# Substitutions in a minibinder against an NmrA family protein

The binder covered a largely nonpolar, alanine-rich surface of its target, an NmrA family NAD(P)-binding protein from Actinomycetota. This surface comprised two β-strands near the N terminus, the helix between them and another helix further along the chain. All structures and binding outcomes described here were predictions, with no affinity measurements behind them.

Target sequence: MPGPGRAAMIAVTGASGALGGRVAVDAAVAAGVERIVYTSFFGAAPDTTFTFGRDHFHTEEHIKQTPLAWTFLRDNIYLDFMPVFVGEGGVIRGPAGDGRAAVVARDDIAASAAVALTEDGHAGAAYAMTGPEALTLAEVAQQVGQAAGRLVTYVPEARASRSPSGAPEWEIEGWVTSYAAIAAGELEPVSEDVERLTGRKPISLAGFLRDNQDSYRHLVKT

Starting binder, 87 residues: MSKEFVVFIEVDEEELKNKENYEKFVELLKILIEAGADVGIFEGDDIEPFIAAFRAYGYNTKRVKFSDINEEIIKELIEAVIKAKKS

Predicted starting complex, target first:
Amino acid sequence: MPGPGRAAMIAVTGASGALGGRVAVDAAVAAGVERIVYTSFFGAAPDTTFTFGRDHFHTEEHIKQTPLAWTFLRDNIYLDFMPVFVGEGGVIRGPAGDGRAAVVARDDIAASAAVALTEDGHAGAAYAMTGPEALTLAEVAQQVGQAAGRLVTYVPEARASRSPSGAPEWEIEGWVTSYAAIAAGELEPVSEDVERLTGRKPISLAGFLRDNQDSYRHLVKT
Amino acid sequence: MSKEFVVFIEVDEEELKNKENYEKFVELLKILIEAGADVGIFEGDDIEPFIAAFRAYGYNTKRVKFSDINEEIIKELIEAVIKAKKS
Repeated sequence: MPGPGRAAMIAVTGASGALGGRVAVDAAVAAGVERIVYTSFFGAAPDTTFTFGRDHFHTEEHIKQTPLAWTFLRDNIYLDFMPVFVGEGGVIRGPAGDGRAAVVARDDIAASAAVALTEDGHAGAAYAMTGPEALTLAEVAQQVGQAAGRLVTYVPEARASRSPSGAPEWEIEGWVTSYAAIAAGELEPVSEDVERLTGRKPISLAGFLRDNQDSYRHLVKT
Repeated sequence: MSKEFVVFIEVDEEELKNKENYEKFVELLKILIEAGADVGIFEGDDIEPFIAAFRAYGYNTKRVKFSDINEEIIKELIEAVIKAKKS
């Protein structure tokens, strides 16, 4: 709860996603903004497998060079998107092998961001934002299939053969390298940071599917 | 609990690459800070979970696209900041 004298809070967000957010960061600095909560990526580093993880690392380094009091929320892959990975034939395909990812719900990211912006003590912190369990894509397929009432399977591939309809090459590379990051084990560690920030256990994939039946509607026979 | 506001200003990174828009955006933020607003920056492509999270945390929320901001909207935002400060 903010103390007496706290005025309105202005939250500024990018409409087009995480990449290239440096212009808004620079504008905020020029205006005298003091505080940023930045949604980064789990394991962001200059040499991670996931190309967007590398981009997030560079944005983090840019923010650190500003006078902004920063907090990084390093998000794992969003579990909200797991049903979208399933094709019409009930198959998830990709080069994730037997790798695991500690997928996290977007609602938990948003709740954690609200805490980090409104409560003292988070400046200079980087948090690992994960769900409660690391899942293989076979386990993801099983849970989505169970929720949708049909067989869903994962077919591991040696290379990405999926061709997203109409997507630009950088987006395709992001998809491919996200699977490769899973295969490499880069996304497997589970963290308690969501619970530490929000006071609640993070949302599981099973819980998300139970509460968000529209997320897999395309898989349910009409 | 006192009523506090969060105003979500959505901005497209491409529109900020235009220098006139960039300067207007910086000026907007300065005006709001001078009126007493605390300003925070998120980055993300879906604002709805954030609006819901702040409402659950007890805030009143308002959503505005930067591309729609004009003098009348700026006046309304300043008034909202001032009212929130007095509550």

In the starting model, binder strands 1 and 2 made backbone hydrogen bonds along the target's first strand, around M9–T13. Binder helices 1 and 2 lay against the target helix containing V23–A31, and binder helix 3 against the one containing A110–T118. Every substitution was in the binder, and each trial was built on and compared with the best design so far.

## Trial 1: E43Y

Binder E43, in the loop after strand 2, touched target A18 and Y38 and formed hydrogen bonds with L19 and T39. With tyrosine in its place, computed binding went up, and the substitution was kept. Y43 lay against target G21 and Y38, hydrogen-bonded to the G21 backbone and paired its own backbone with V37 and T39. The ring probably filled the space beside the glycine better than a charged carboxylate, which is costly to bury.

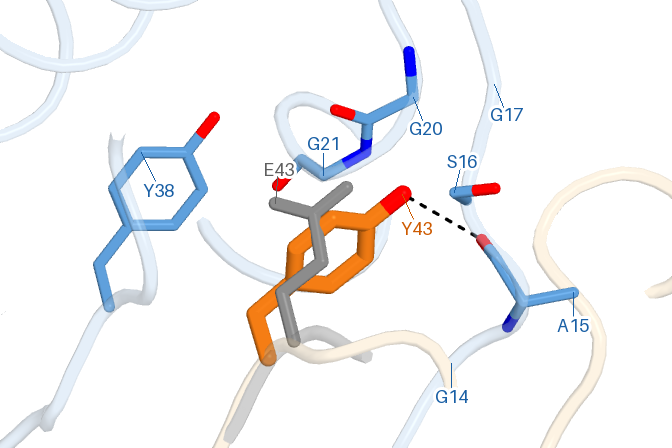
E43Y near target G21 and Y38, with the old side chain in gray, the new one in orange and target residues in blue. Only one of the repeated predictions is pictured each time, with dashes for its possible hydrogen bonds; the text goes by what most predictions agree on, which may be fewer bonds.

## Trial 2: F8V/Y57I

Binder F8, in strand 1, rested on target A11, and binder Y57, in helix 3, on target V115. The pair of substitutions was predicted to stabilize the complex, and both were carried forward. V8 only grazed target A11 and T13, while I57 settled on A114. Valine favors strands, and isoleucine may have suited the shallow helical surface, but their contributions could not be separated.

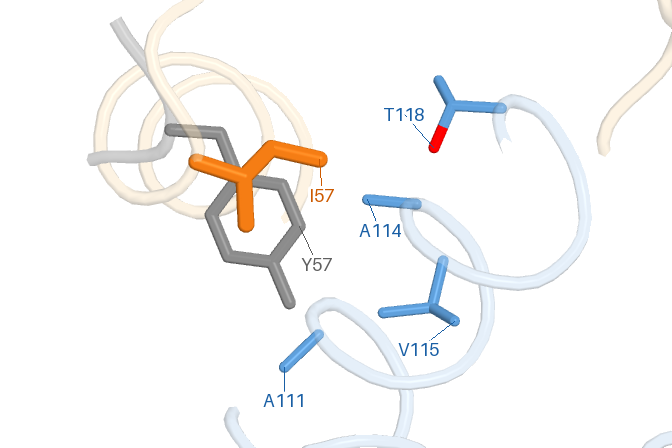
Y57I near target A111, A114, V115 and T118.

## Trial 3: A37V

Binder A37, in the loop before strand 2, made only marginal contact with target A8 and I10. Valine left computed binding essentially unchanged and was not adopted. It reached target A7 and A8, and binder F54 gained target M9, but binder I57 lost A114. These small gains and losses may have cancelled.

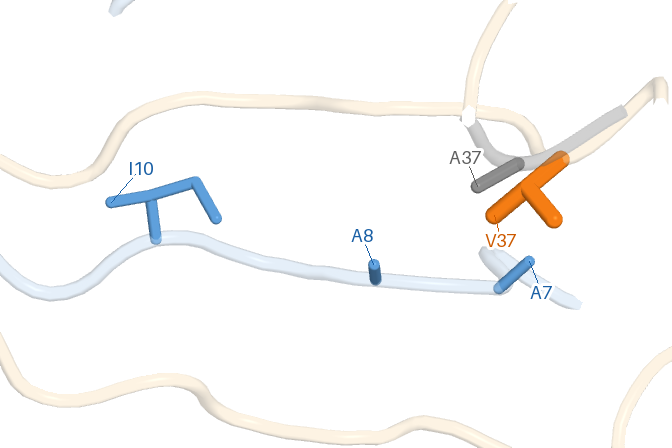
A37V beside target A7, A8 and I10.

## Trial 4: L29Y

Binder L29, in helix 2, lay against target A31. Tyrosine here was predicted to destabilize the complex severely and was discarded. Y29 touched more of the target, adding I10, V12 and V33 to A31. The added contacts did not account for the loss, although a bulky ring with a polar hydroxyl may have fitted poorly in this aliphatic cluster.

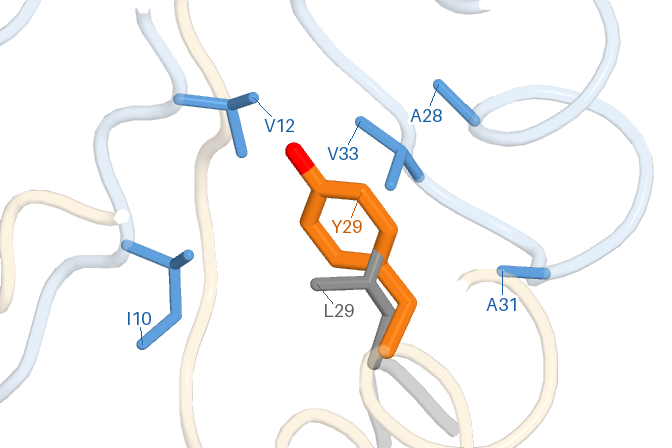
L29Y among target I10, V12, A28, A31 and V33.

## Trial 5: D38G/Y43E

Binder D38, in strand 2, paired with the backbone of target A8 and I10, touched M9 and sat near the like charge of E34. Binder Y43 contacted target G21, A24 and Y38 and bonded to V37 and T39. Computed binding went down sharply, and the pair was dropped.

The binder shifted on the target. G38 no longer made the strand hydrogen bonds, E43 retained only a backbone bond to target T39, and binder I41 lost its pairing with target R35. Removing the ring reversed trial 1, and the flexible glycine may have loosened the strand as well.

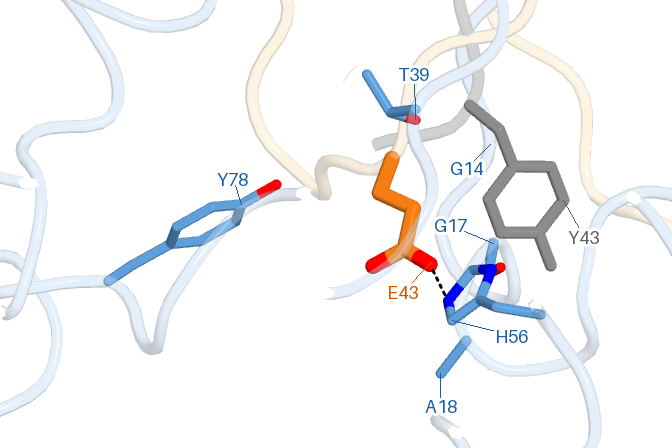
Y43E near target G17, A18 and T39, with the old binder laid onto the new pose.

## Trial 6: V11Y/K17V

Binder V11, at the end of strand 1, made a backbone hydrogen bond with target T13, while binder K17, in helix 1, just brushed target V23. Replacing both had no appreciable effect on computed binding, so neither change was kept. Y11 lay against target V12, T13 and A24, and V17 stayed peripheral. The new packing may merely have offset the lost backbone bond.

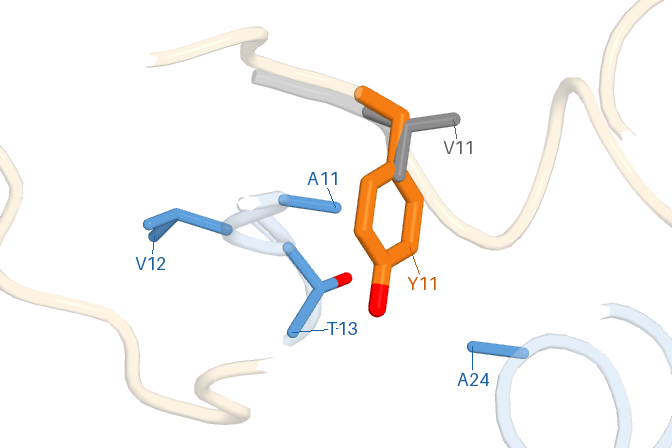
V11Y next to target V12, T13 and A24.

## Trial 7: D38A/F42L

Both positions lay in binder strand 2. D38 paired with target A8 and I10, while F42 paired with target V12 and G14 and rested its ring on V37, T39 and A113. The combination was predicted to destabilize the complex and was set aside.

A38 kept only the bond to A8. L42 contacted target A11, V37, A113 and L117 but lost the G14 bond, and neighboring Y43 lost its pairing with target T39. Weaker backbone pairing was a plausible cause, though either substitution could have been responsible.

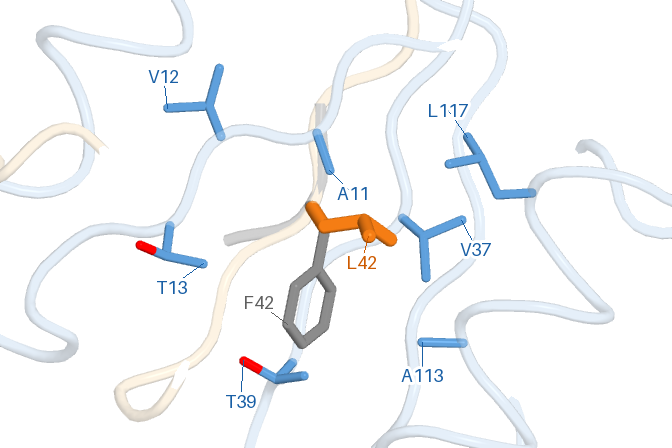
F42L among target A11, V12, V37, T39, A113 and L117.

## Trial 8: P49Q/A53N

In binder helix 3, P49 lightly touched target D107 and A110, and A53 sat against A110. Computed binding went down with the two amides, which were not retained. Q49 reached target R106 and D107, N53 hydrogen-bonded to D107 and touched A110 and A111, and binder D45 gained a salt bridge to R106. These polar contacts may not have repaid the cost of stripping water from the amides beside a methyl-lined surface.

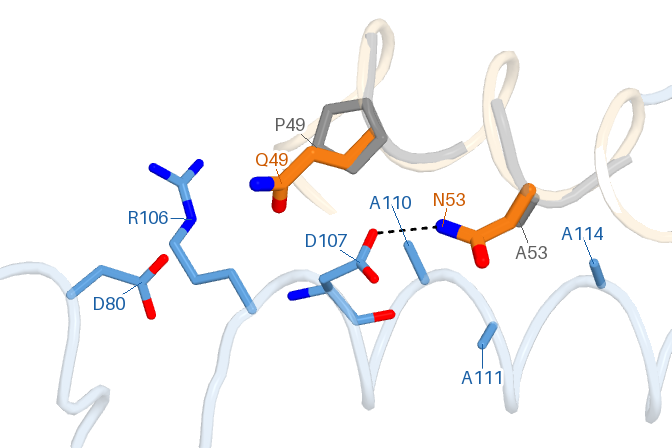
P49Q and A53N facing target R106, D107, A110 and A111.

## Trial 9: L16R/I47L

Binder L16, in helix 1, covered target V23 and A24, and binder I47, in helix 3, touched target T13. A large drop in computed binding followed, and the pair was rejected. R16 contacted target V23 and hydrogen-bonded to the G20 backbone but left A24, while L47 had no consistent target contact. A charge on a nonpolar patch and the lost T13 contact could each have contributed.

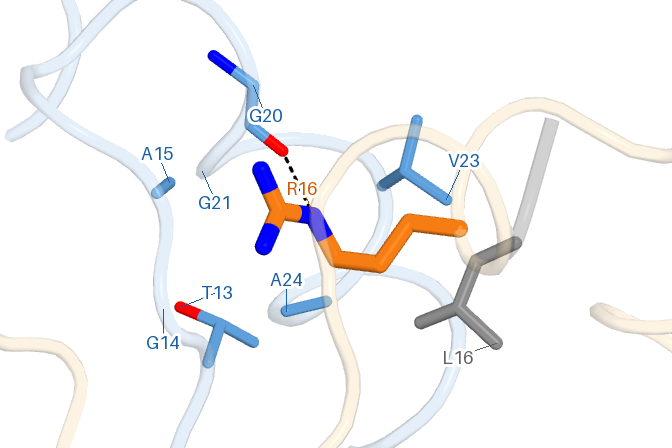
L16R near target G20, V23 and A24.

## Trial 10: K30L

Binder K30, in helix 2, lay across target A31. Leucine was predicted to destabilize the complex greatly, so lysine stayed. L30 hardly reached A31, and binder F54 lost contact with target L117. The longer lysine may have covered the end of the target helix better, but such modest contact changes did not explain the size of the effect.

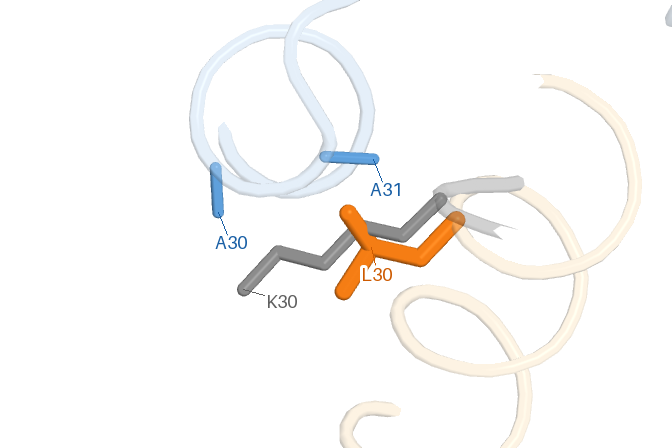
K30L beside target A30 and A31.

## Trial 11: F50Y

Binder F50, in helix 3, contacted target A11, A113 and L117. Adding a hydroxyl sent computed binding up, and this variant became the best design so far. Y50 lay on target A110 and A113, while binder F42 took over A11 and L117 and gave up V37, T39 and A113. No hydrogen bond from the hydroxyl to the target was evident, so the gain may have come from a better arrangement of the two rings.

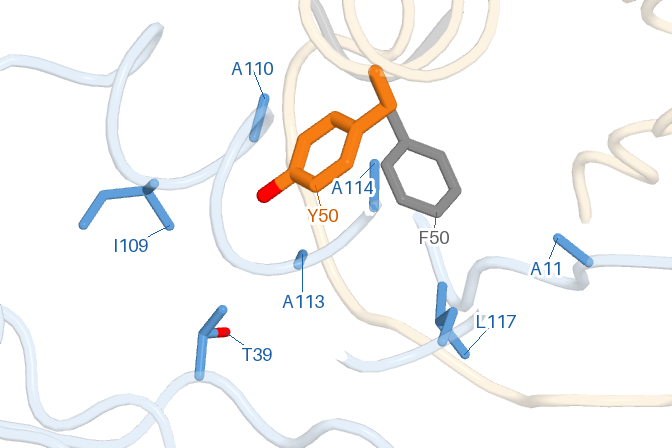
F50Y near target A11, A110, A113 and L117.

## Trial 12: E13V

Binder E13, in helix 1, touched target G20, G21 and A24 and hydrogen-bonded to the backbone of V23 and A24. Computed binding held about steady with valine, which was not taken forward. V13 exchanged those contacts for a backbone bond with target T13, and nearby nonpolar packing rearranged. The glutamate's interactions therefore appeared replaceable.

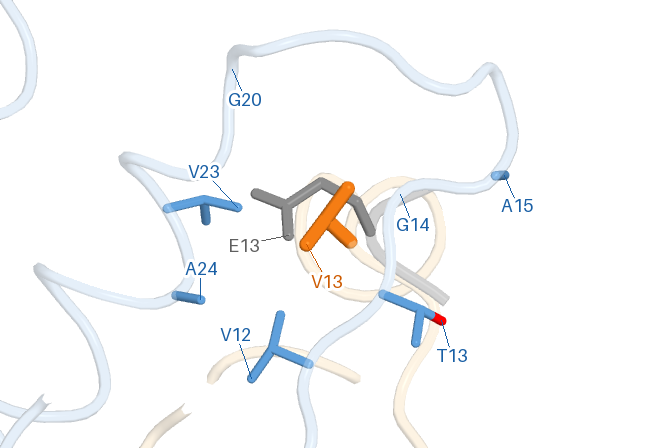
E13V near target T13, G20, V23 and A24.

## Trial 13: E4D

Binder E4, at the start of strand 1, touched target P2. Shortening it to aspartate was predicted neither to stabilize nor to destabilize the complex, and glutamate remained. D4 only skimmed target G3. The charge was conserved, and contact with the target's N-terminal tail probably contributed little.

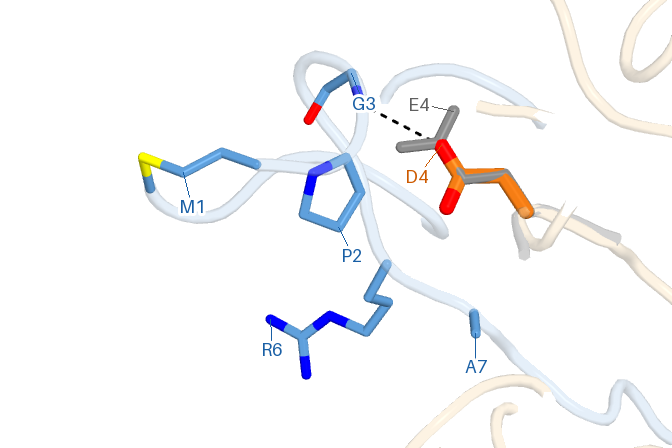
E4D beside target P2 and G3.

## Trial 14: D38P/G40A

In binder strand 2, D38 formed a salt bridge with target R6, lay near E34 and paired with A8 and I10, while G40 paired with target I10 and V12. Computed binding stayed about level, and the pair was not adopted.

P38 touched target P4 and A7 and kept a backbone bond to A8. A40 now paired with target A8 and I10 and touched R35. The strand seemed to have found an alternative register, which suggested that the salt bridge was dispensable in this setting.

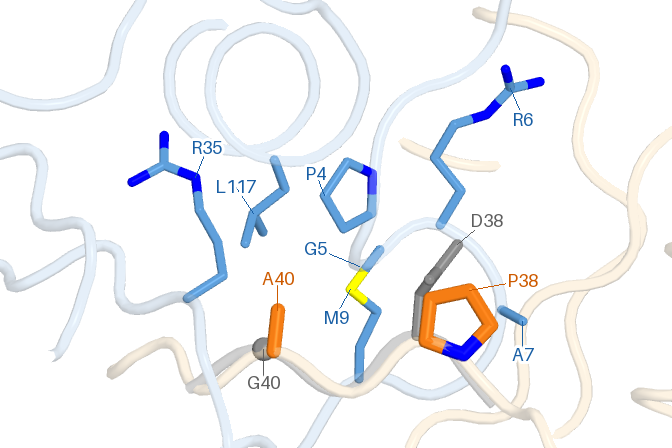
D38P and G40A near target P4, R6, A7 and R35.

## Trial 15: E10Y

Binder E10, in strand 1, lay against target T13. Tyrosine made little difference to computed binding and was left out. Y10 found no lasting contact with the target, implying that this side chain mattered little to the interface.

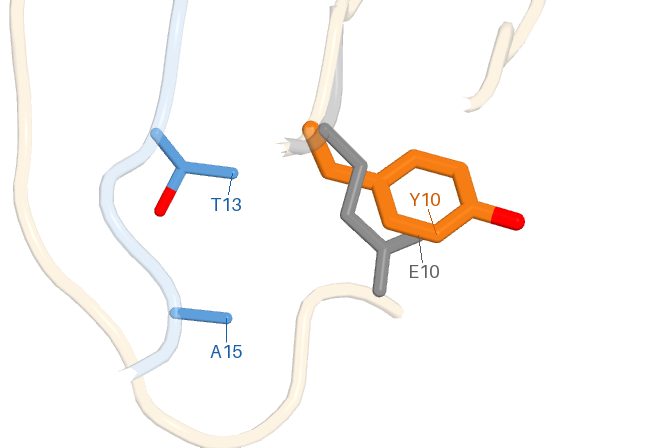
E10Y near target T13 and A15.

## Trial 16: Y43E/I57Y

Binder Y43 contacted target G21, I36 and Y38 and hydrogen-bonded to the G21 backbone, while binder I57 rested on target A114 and T118. Restoring both starting residues was predicted to destabilize the complex, so neither reversion was kept.

E43 made hydrogen bonds with target G17 and T39 but lacked the ring's packing, and Y57 lay on target A111, A114 and V115. The result agreed with the preference for tyrosine at 43 in trial 1, but left the separate effect of position 57 unresolved.

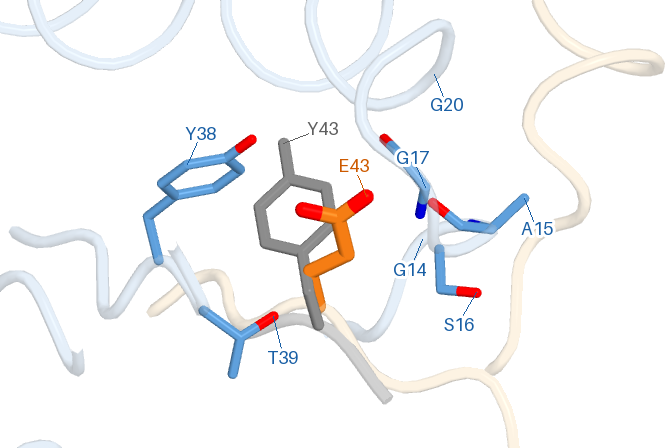
Y43E near target G17, G20, Y38 and T39.

## Final design

The best design overall came from trial 11 and carried F8V/E43Y/F50Y/Y57I. Its computed binding was far above that of the starting design, and its interface was predicted with confidence.

Final binder sequence: MSKEFVVVIEVDEEELKNKENYEKFVELLKILIEAGADVGIFYGDDIEPYIAAFRAIGYNTKRVKFSDINEEIIKELIEAVIKAKKS

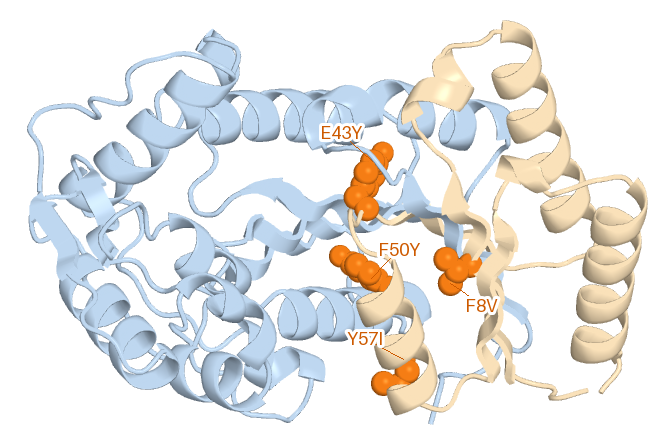
The final complex, with the target in pale blue, the binder in pale orange and the side chains that differ from the start as orange spheres.

## What the predictions favored at this surface

The predictions favored backbone pairing flanked by closely fitted, mostly nonpolar side chains. Binder F5, V7, I9 and V11 paired along target A7–T13, and binder positions 38 and 40–42 paired with the target's first and second strands. The clearest side-chain preferences were tyrosine at binder 43, against target G21 and Y38, and tyrosine at binder 50, against target A110 and A113. V8 and I57 were favored as a pair.

On the binder's helix 2, the models preferred leucine to tyrosine at 29 and lysine to leucine at 30, both beside target A31. They also supported keeping L16, F42, I47, P49 and A53, although these were changed only in pairs. The tested replacements at binder 4, 10, 11, 13, 17 and 37 were about neutral.

The changes to avoid, by these predictions, were glutamate at binder 43, excess bulk at 29, and combinations that weakened strand pairing or placed polar groups against the nonpolar helical faces. Extra contacts alone did not reliably raise computed binding.